A lone aspartate sits among the methionines, valines and alanine of a helix face, beside a β-strand. This is the site on our target, a proteasome assembly chaperone 4 family protein from Phascolarctobacterium, and the binder is a nanobody. Every structure and binding effect described here is computed, not measured.

Target: MKSFVLASGELPYMISAYIILCGDDMIIVISGGEKEHVGAVALGSPRPSLENSKNISSNASLLCLLGHKDDILAREAALRLSRKYNKNVVVTVGIHIDRATGDDLKEVEKNFHVILNMIEDMMVAI

Starting nanobody, numbered sequentially: QVQLQESGGGLVQPGGSLRLSCAASGTLSNKRTQGWYRQAPGKERELVASINRSGNPVYAESVEGRFTISRDNVKNTLYLQMNSLKPEDTAMYYCRDFKDSSWGQGTQVTVSS

Predicted starting complex, target first:
């Protein structure tokens, strides 16, 4: 299996991703903050769009352990990438900042979206 | 079409360093992703590193921490700094401005004692 690493932002808000290409499918580990962990897991599953069967849509299955933001981010990534590439995509998200403020969470979310953009740019290069 | 010319390969001992250069005849546009690829004998060409239009790099896990991709938009040149080279890094190295339909001749990197 081929695998890739990338990161966005600076500590303590750095978001890192580890990507595994598993045949036609993708497994993505996204982490950030002070301690590596898993807060949520999402599986994105592509399907034909209900409005236009020539377009791709996706469904998400979600396992939430801790951290409300982790589950939202995991679901967003899984849906976006599975729809875009017509692939099964597993995303784990674990981001922890002690006593995070609203500004801390905004910076994390910004870096998370940069990570998704970088993944998409990587897919163009493959 | 952008024409690309790889250079900087050579023979090096394990643990050594090389810097590959990729000169472009046109603009290495900040609107496209560029990448370094390699192909060992009997293997498929694989992505080693890419750099997107914002300058954000992605690395194959096998080279992370050892290789650095960079782009000089003034000189229209893409670089690959390769440190701590291993025998498994032996390959022909190619650069590409993405969506180009053609590959250059490449530059050979050979890592052996």
């Amino acid at each position: 299996m081929k695998s890739f690493v990338l990161a966005s932002g600076e500590l303590p808000y750095m978001i890192s991703a580890y990507i595994i290409l598993c045949g036609d499918d993708m497994i993505i580990v996204i982490s950030g903050g002070e301690k590596e962990h898993v807060g949520a897991v999402a599986l994105g599953s592509p399907r034909p769009s209900l409005e236009n069967s020539k377009n791709i849509s996706s469904n998400a299955s979600l396992l939430c352990l801790l951290g409300h933001k982790d589950d939202i981010l995991a679901r967003e990534a899984a849906l976006r990438l599975s729809r875009k590439y017509n692939k099964n995509v597993v995303v784990t998200v674990g981001i922890h900042i002690d006593r995070a403020t609203g500004d801390d969470l905004k910076e994390v979310e910004k870096n998370f979206h940069v990570i998704l953009n970088m993944i998409e740019d990587m897919m163009v290069a493959i | 079409q952008v024409q690309l010319q790889e250079s900087g390969g050579g023979l090096v001992q394990p643990g050594g360093s090389l810097r590959l250069s990729c000169a472009a005849s046109g603009t290495l546009s900040n609107k496209r992703t560029q990448g370094w690829y390699r192909q060992a004998p009997g293997k498929e060409r694989e992505l080693v590193a890419s750099i997107n239009r914002s300058g954000n790099p992605v690395y194959a896990e096998s080279v992370e921490g050892r290789f650095t991709i960079s782009r000089d938009n003034v000189k229209n040149t893409l670089y690959l700094q390769m440190n701590s080279l291993k025998p498994e890094d032996t390959a022909m190295y190619y650069c590409r401005d993405f969506k180009d339909s053609s590959w250059g001749q490449g530059t050979q990197v050979t890592v052996s004692s």

At the start, the nanobody's CDR2 and framework meet the target's strand from Ser3 to Leu6 and its helix from Met118 to Ala125, while CDR3 reaches the helix end. All substitutions are in the nanobody. Each variant is built on and compared with the running best, initially this design.

Q: Is Val58→Phe likely to be harmful to binding?

A: Yes, likely very harmful. Val58 in CDR2 nestles against target Phe4, Leu6 and Met122, and the variant has no reliable pose. The larger ring may not fit with its neighbours unchanged.

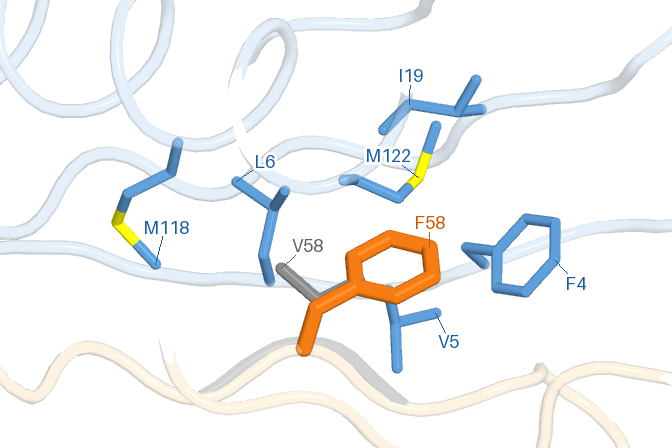
Val58→Phe overlaid on the earlier pose near target Phe4, Leu6 and Met122, with the old side chain gray, the new one orange and the target blue. Only one of the repeated predictions is pictured each time, with dashes for its possible hydrogen bonds; some don't hold up in repeat predictions, and the text doesn't count them.

Q: Is predicted binding gained or reduced with Pro57→Asp?

A: Sharply reduced. Pro57 only grazes target Leu6 and Met118, yet the variant finds no convincing placement. Proline may shape CDR2, and a charge may sit poorly near these nonpolar residues.

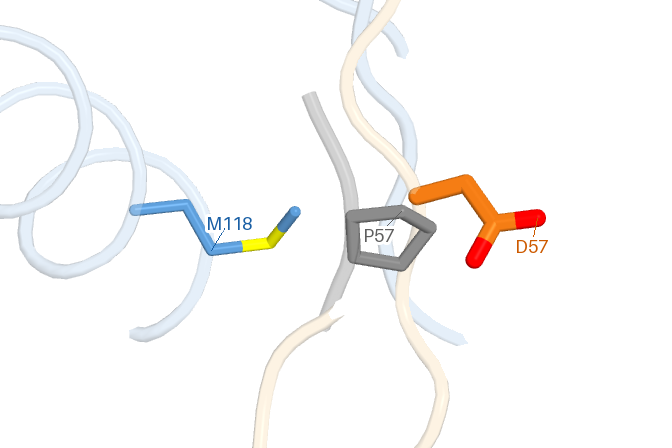
Pro57→Asp beside target Met118.

Q: Give a verdict on Asn52→Asp, Pro57→Ile and Tyr59→Glu together: tighter, looser, or the same predicted binding?

A: Much looser, with no dependable pose. Asn52 hydrogen-bonds to target Asp121, which an aspartate could repel. The variant also replaces the proline and Tyr59, whose backbone pairs with target Val5, so no one substitution can be blamed.

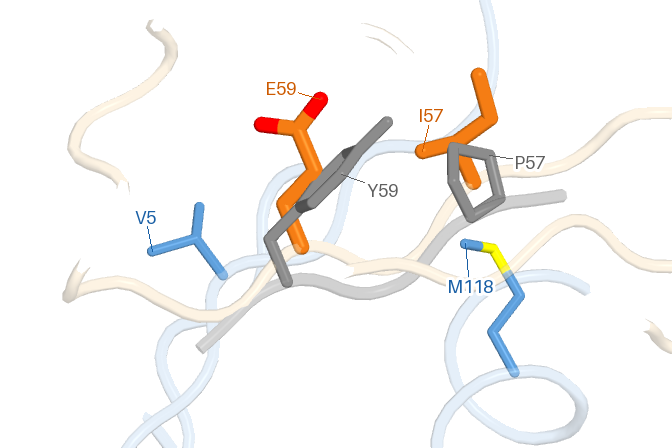
Tyr59→Glu and Pro57→Ile with target Val5 and Met118.

Q: Does Ser50→Lys weaken the binder's predicted hold on the target?

A: Yes, greatly. Ser50 in CDR2 lightly brushes target Met122 and Ala125, and with lysine the placement becomes uncertain. A long, charged side chain probably suits this nonpolar spot badly.

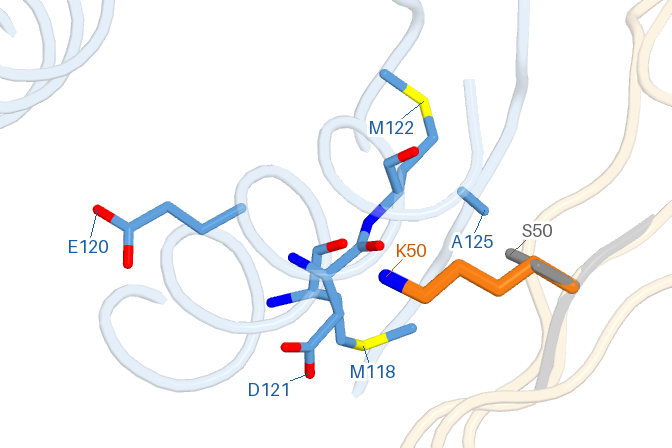
Ser50→Lys overlaid on the earlier pose near target Asp121, Met122 and Ala125.

Q: Is Tyr59→Asp likely to harm binding?

A: Yes, likely severely, and no trustworthy pose emerges. Tyr59 bonds to target Val5 through its backbone, so that contact alone does not explain the loss. Aspartate favors strands poorly and may unsettle the pairing.

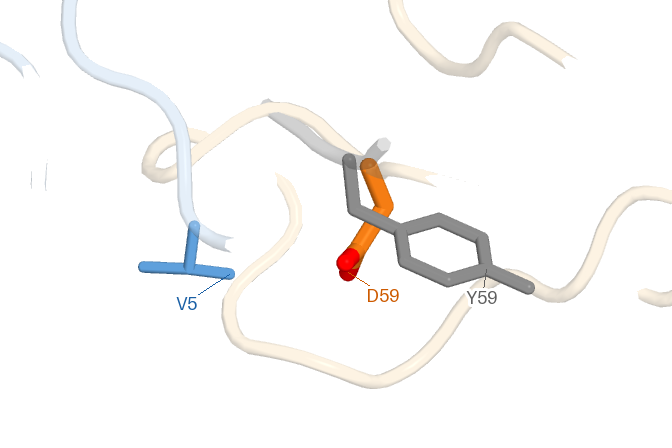
Tyr59→Asp overlaid on the earlier pose beside target Val5.

Q: Is binding predicted to be gained or reduced with Asn56→Asp?

A: Greatly reduced. Asn56 in CDR2 rests on target Met118, whereas the variant has no well-defined pose. The two side chains are nearly the same shape, which points to the negative charge as the problem.

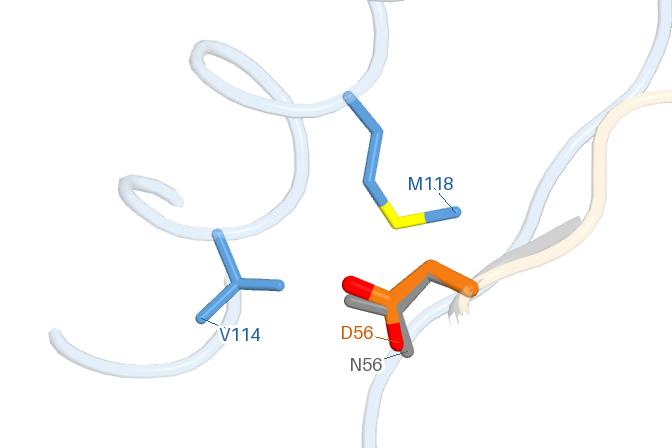
Asn56→Asp overlaid on the earlier pose near target Val114 and Met118.

Q: What is the predicted verdict on Thr33→Asn, Ser50→Leu and Val58→Phe together: tighter, looser, or the same?

A: About the same. Phe58 keeps contact with target Leu6 and Met122, leaves Phe4, and reaches Met118 and Asp121. Leu50 presses on target Ala125, Asn33 in CDR1 only skims Asp121, and the nanobody's Leu47 gains contact with target Ile126.

Phenylalanine, so damaging alone, is tolerated here, perhaps because its companions let the interface resettle. The starting design remains the running best.

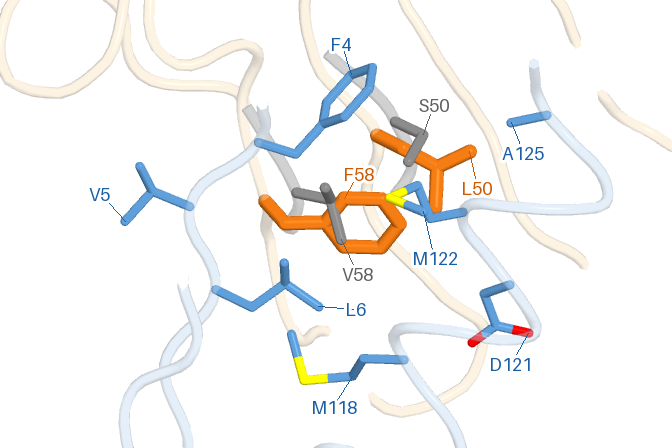
Val58→Phe and Ser50→Leu with target Phe4, Leu6, Met118, Asp121, Met122 and Ala125.

Q: Does Asn56→Gln reduce how well the binder is expected to hold on?

A: No, the predicted hold becomes firmer. Both residues lie against target Met118, so the contacts do not explain the gain. Glutamine's extra methylene may fit the methionine better while keeping a neutral, polar tip. This variant becomes the running best.

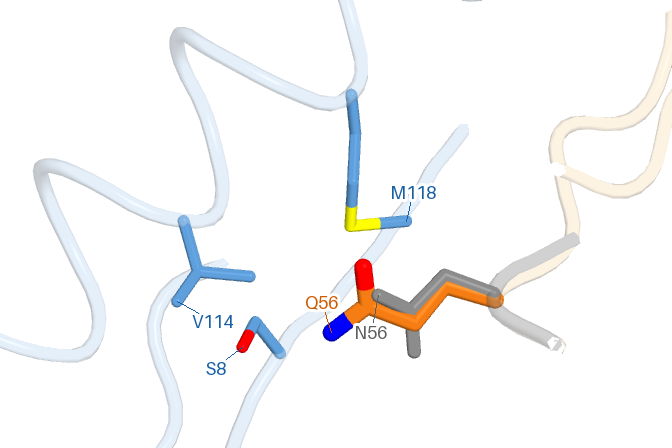
Asn56→Gln with target Ser8, Val114 and Met118.

Q: Are Asn52→Leu, Val58→Glu and Tyr59→Met together likely to be harmful to binding?

A: Yes, likely very harmful, leaving no credible pose. Leucine cannot reproduce Asn52's hydrogen bond to target Asp121, glutamate brings charge to Val58's hydrophobic contacts, and methionine replaces the ring at the strand pairing. Any of these could contribute.

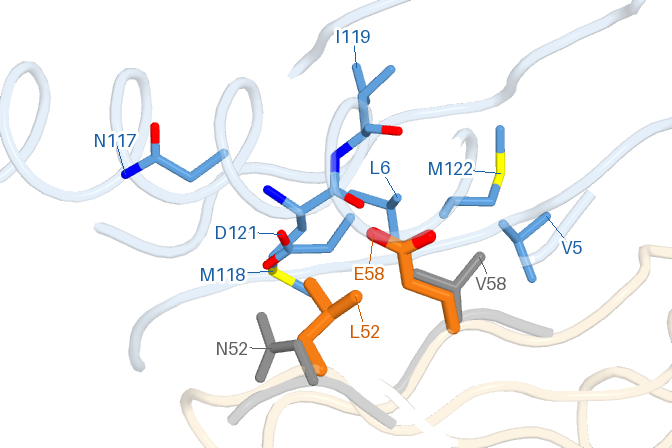
Val58→Glu and Asn52→Leu overlaid on the earlier pose near target Leu6, Met118, Asp121 and Met122.

Q: Is modelled binding gained or reduced with Ser50→Asn?

A: Heavily reduced. Serine's light touch on target Met122 and Ala125 gives way to an unresolved placement. Since leucine was tolerated, albeit in combination, added polar bulk seems a likelier cause than size alone.

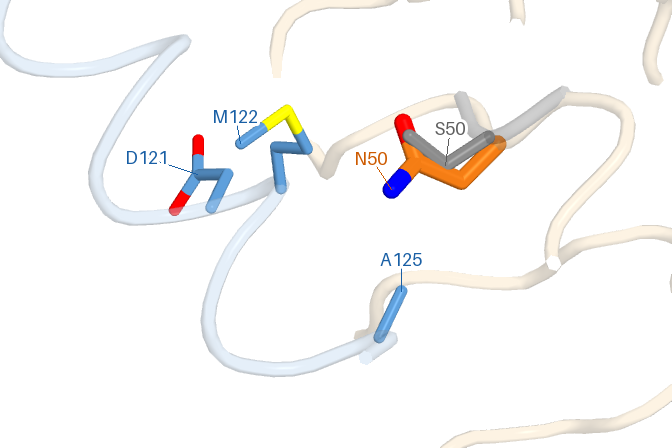
Ser50→Asn overlaid on the earlier pose near target Asp121, Met122 and Ala125.

Q: Give a verdict on Tyr59→Asp, now alongside Gln56: tighter, looser, or the same predicted binding?

A: Much looser. Again a design paired with target Val5 loses its reliable pose, so Gln56 does not compensate.

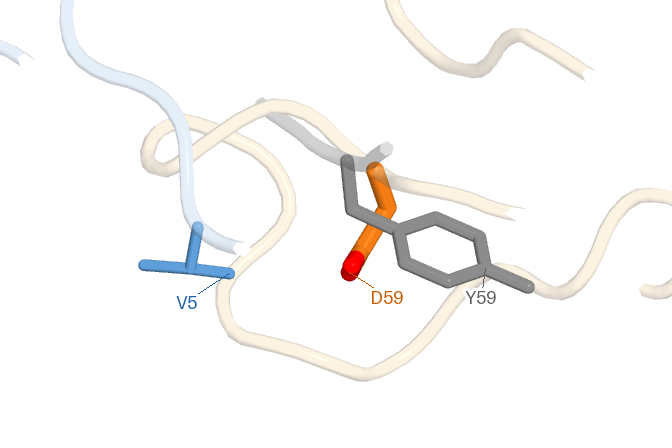
Tyr59→Asp overlaid on the earlier pose next to target Val5.

Q: Does Phe98→Ile loosen the binder's predicted grip?

A: No, it firms it. Phe98 in CDR3 touched target Val124 and Ala125 at the start, but has no consistent contact in the running best. Ile98 settles against both, suggesting that a compact, branched side chain suits the helix end. It joins Gln56 in the new running best.

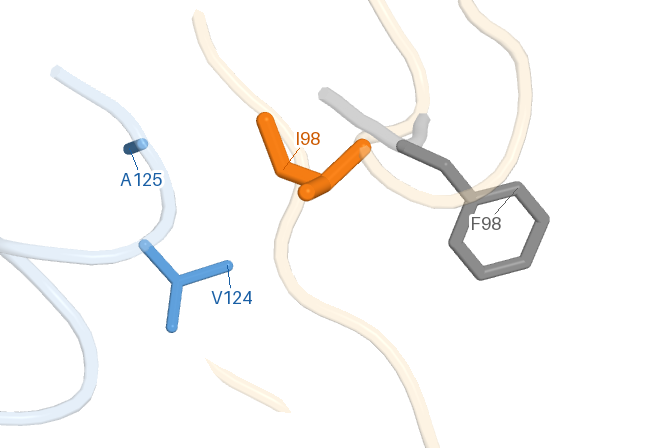
Phe98→Ile with target Val124 and Ala125.

Q: Is Gln56→Val likely to harm binding?

A: Yes, likely badly. Gln56 leans on target Met118, and the valine variant cannot be placed with confidence. Hydrophobicity is evidently not enough: valine's early branching or lack of an amide may be at fault.

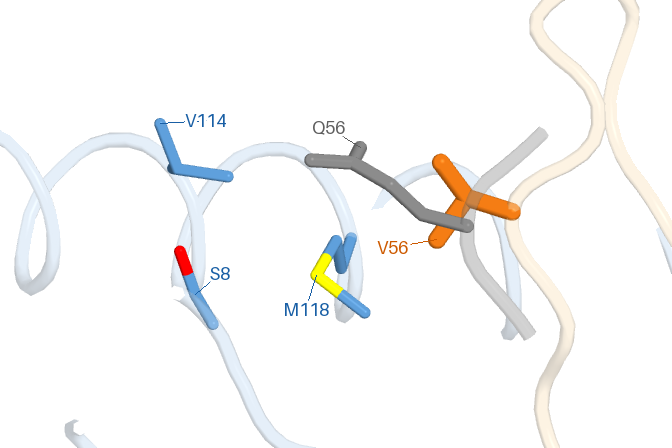
Gln56→Val with target Ser8, Val114 and Met118.

Q: Is predicted binding gained or reduced with Arg32→Ser, Thr33→Ile and Tyr59→Phe together?

A: Gained. Thr33 only grazed target Asp121 and Ala125, while Ile33 sits against Asp121 and Val124. Phe59 keeps the backbone bond to target Val5, and position 32 makes no lasting contact either way. Elsewhere, the nanobody's Arg53 forms a salt bridge with target Asp121, and its Tyr37 regains packing on target Ala125.

Better coverage of the helix may explain the gain, but no substitution can be credited alone. All three are carried into the running best.

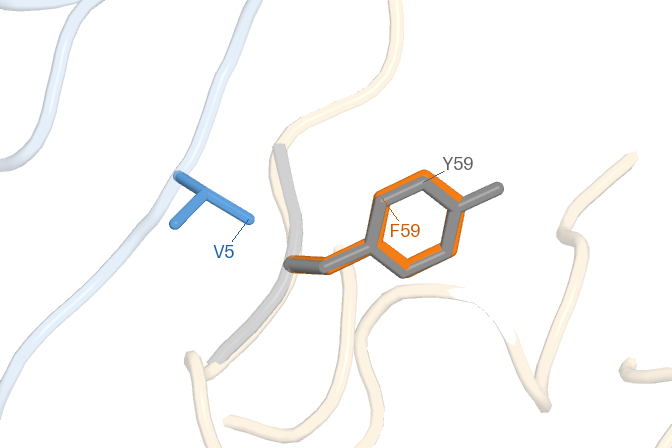
Tyr59→Phe beside target Val5.

Q: What is the predicted verdict on Ile33→Arg: tighter, looser, or the same?

A: Looser. Arg33 forms a salt bridge with target Asp121 but gives up isoleucine's contact with Val124. The nanobody also loses Arg53's bridge and Tyr37's packing on target Ala125. It apparently trades one bridge for another at the cost of nonpolar contact, so Ile33 stays.

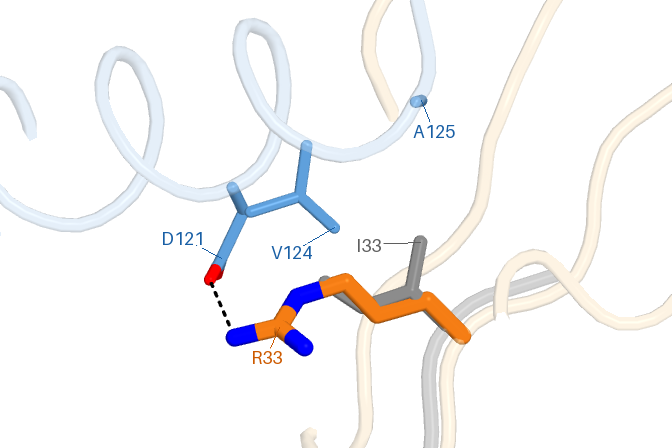
Ile33→Arg with target Asp121, Val124 and Ala125.

Q: Does Ile98→Leu reduce the binder's predicted hold?

A: No, it is essentially unaffected. Leucine keeps contact with target Ala125 and lets go of Val124, suggesting some latitude in aliphatic shape. The running best retains Ile98.

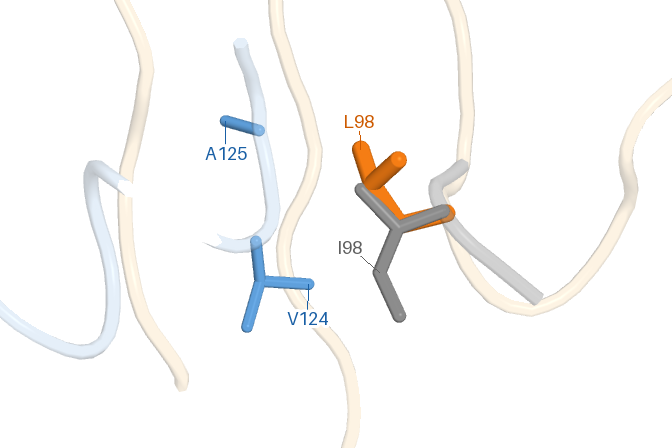
Ile98→Leu with target Val124 and Ala125.

Q: Is Arg53→Lys likely to be harmful to binding?

A: No, likely about neutral. Lysine makes no persistent contact, so the salt bridge to target Asp121 disappears, as does Tyr37's packing on target Ala125. Those contacts seem to add little by themselves. The running best keeps Arg53.

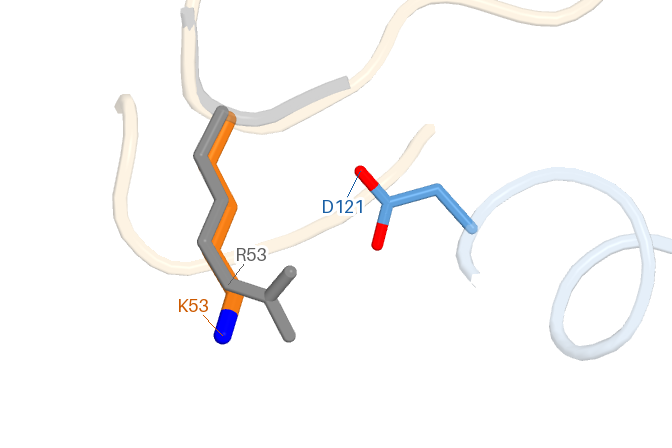
Arg53→Lys beside target Asp121.

The best design overall carries Arg32→Ser, Thr33→Ile, Asn56→Gln, Tyr59→Phe and Phe98→Ile. It is predicted to bind far better than the start, and its modelled interface is confident.

Final nanobody: QVQLQESGGGLVQPGGSLRLSCAASGTLSNKSIQGWYRQAPGKERELVASINRSGQPVFAESVEGRFTISRDNVKNTLYLQMNSLKPEDTAMYYCRDIKDSSWGQGTQVTVSS

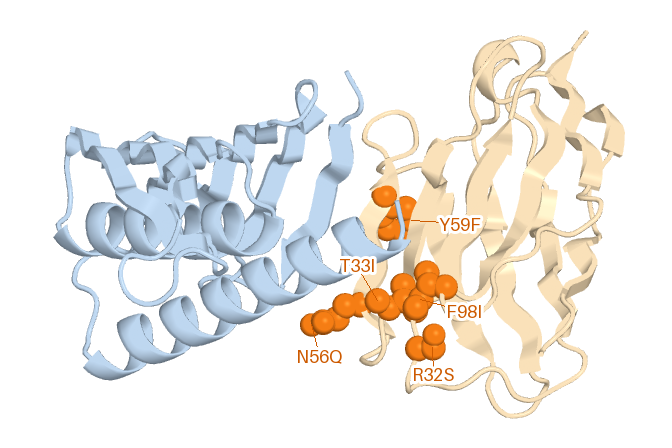
The final complex, with the target pale blue, the binder pale orange and side chains that differ from the start as orange spheres.

For this target, the predictions favor backbone pairing along the strand and close nonpolar packing on the helix. On the strand side, that means an aromatic residue at nanobody position 59, paired with target Val5, and a compact valine at 58 against target Phe4, Leu6 and Met122. The framework's Tyr37, Leu47, Ala60, Glu61 and Glu64 also contribute contacts, including Glu61's backbone bond to target Ser3, but were never varied.

On the helix, the predictions favor glutamine at 56 over target Met118, isoleucine at 33 near Val124, and isoleucine or leucine at 98 against Ala125. Target Asp121 takes a hydrogen bond from Asn52, which was replaced only in combinations, while a salt bridge to it appears optional.

The predictions disfavor aspartate at 56, 57 or 59, valine at 56, larger polar residues at 50, and phenylalanine at 58 without accompanying changes. They also disfavor giving up hydrophobic contact at 33 for a charge pair.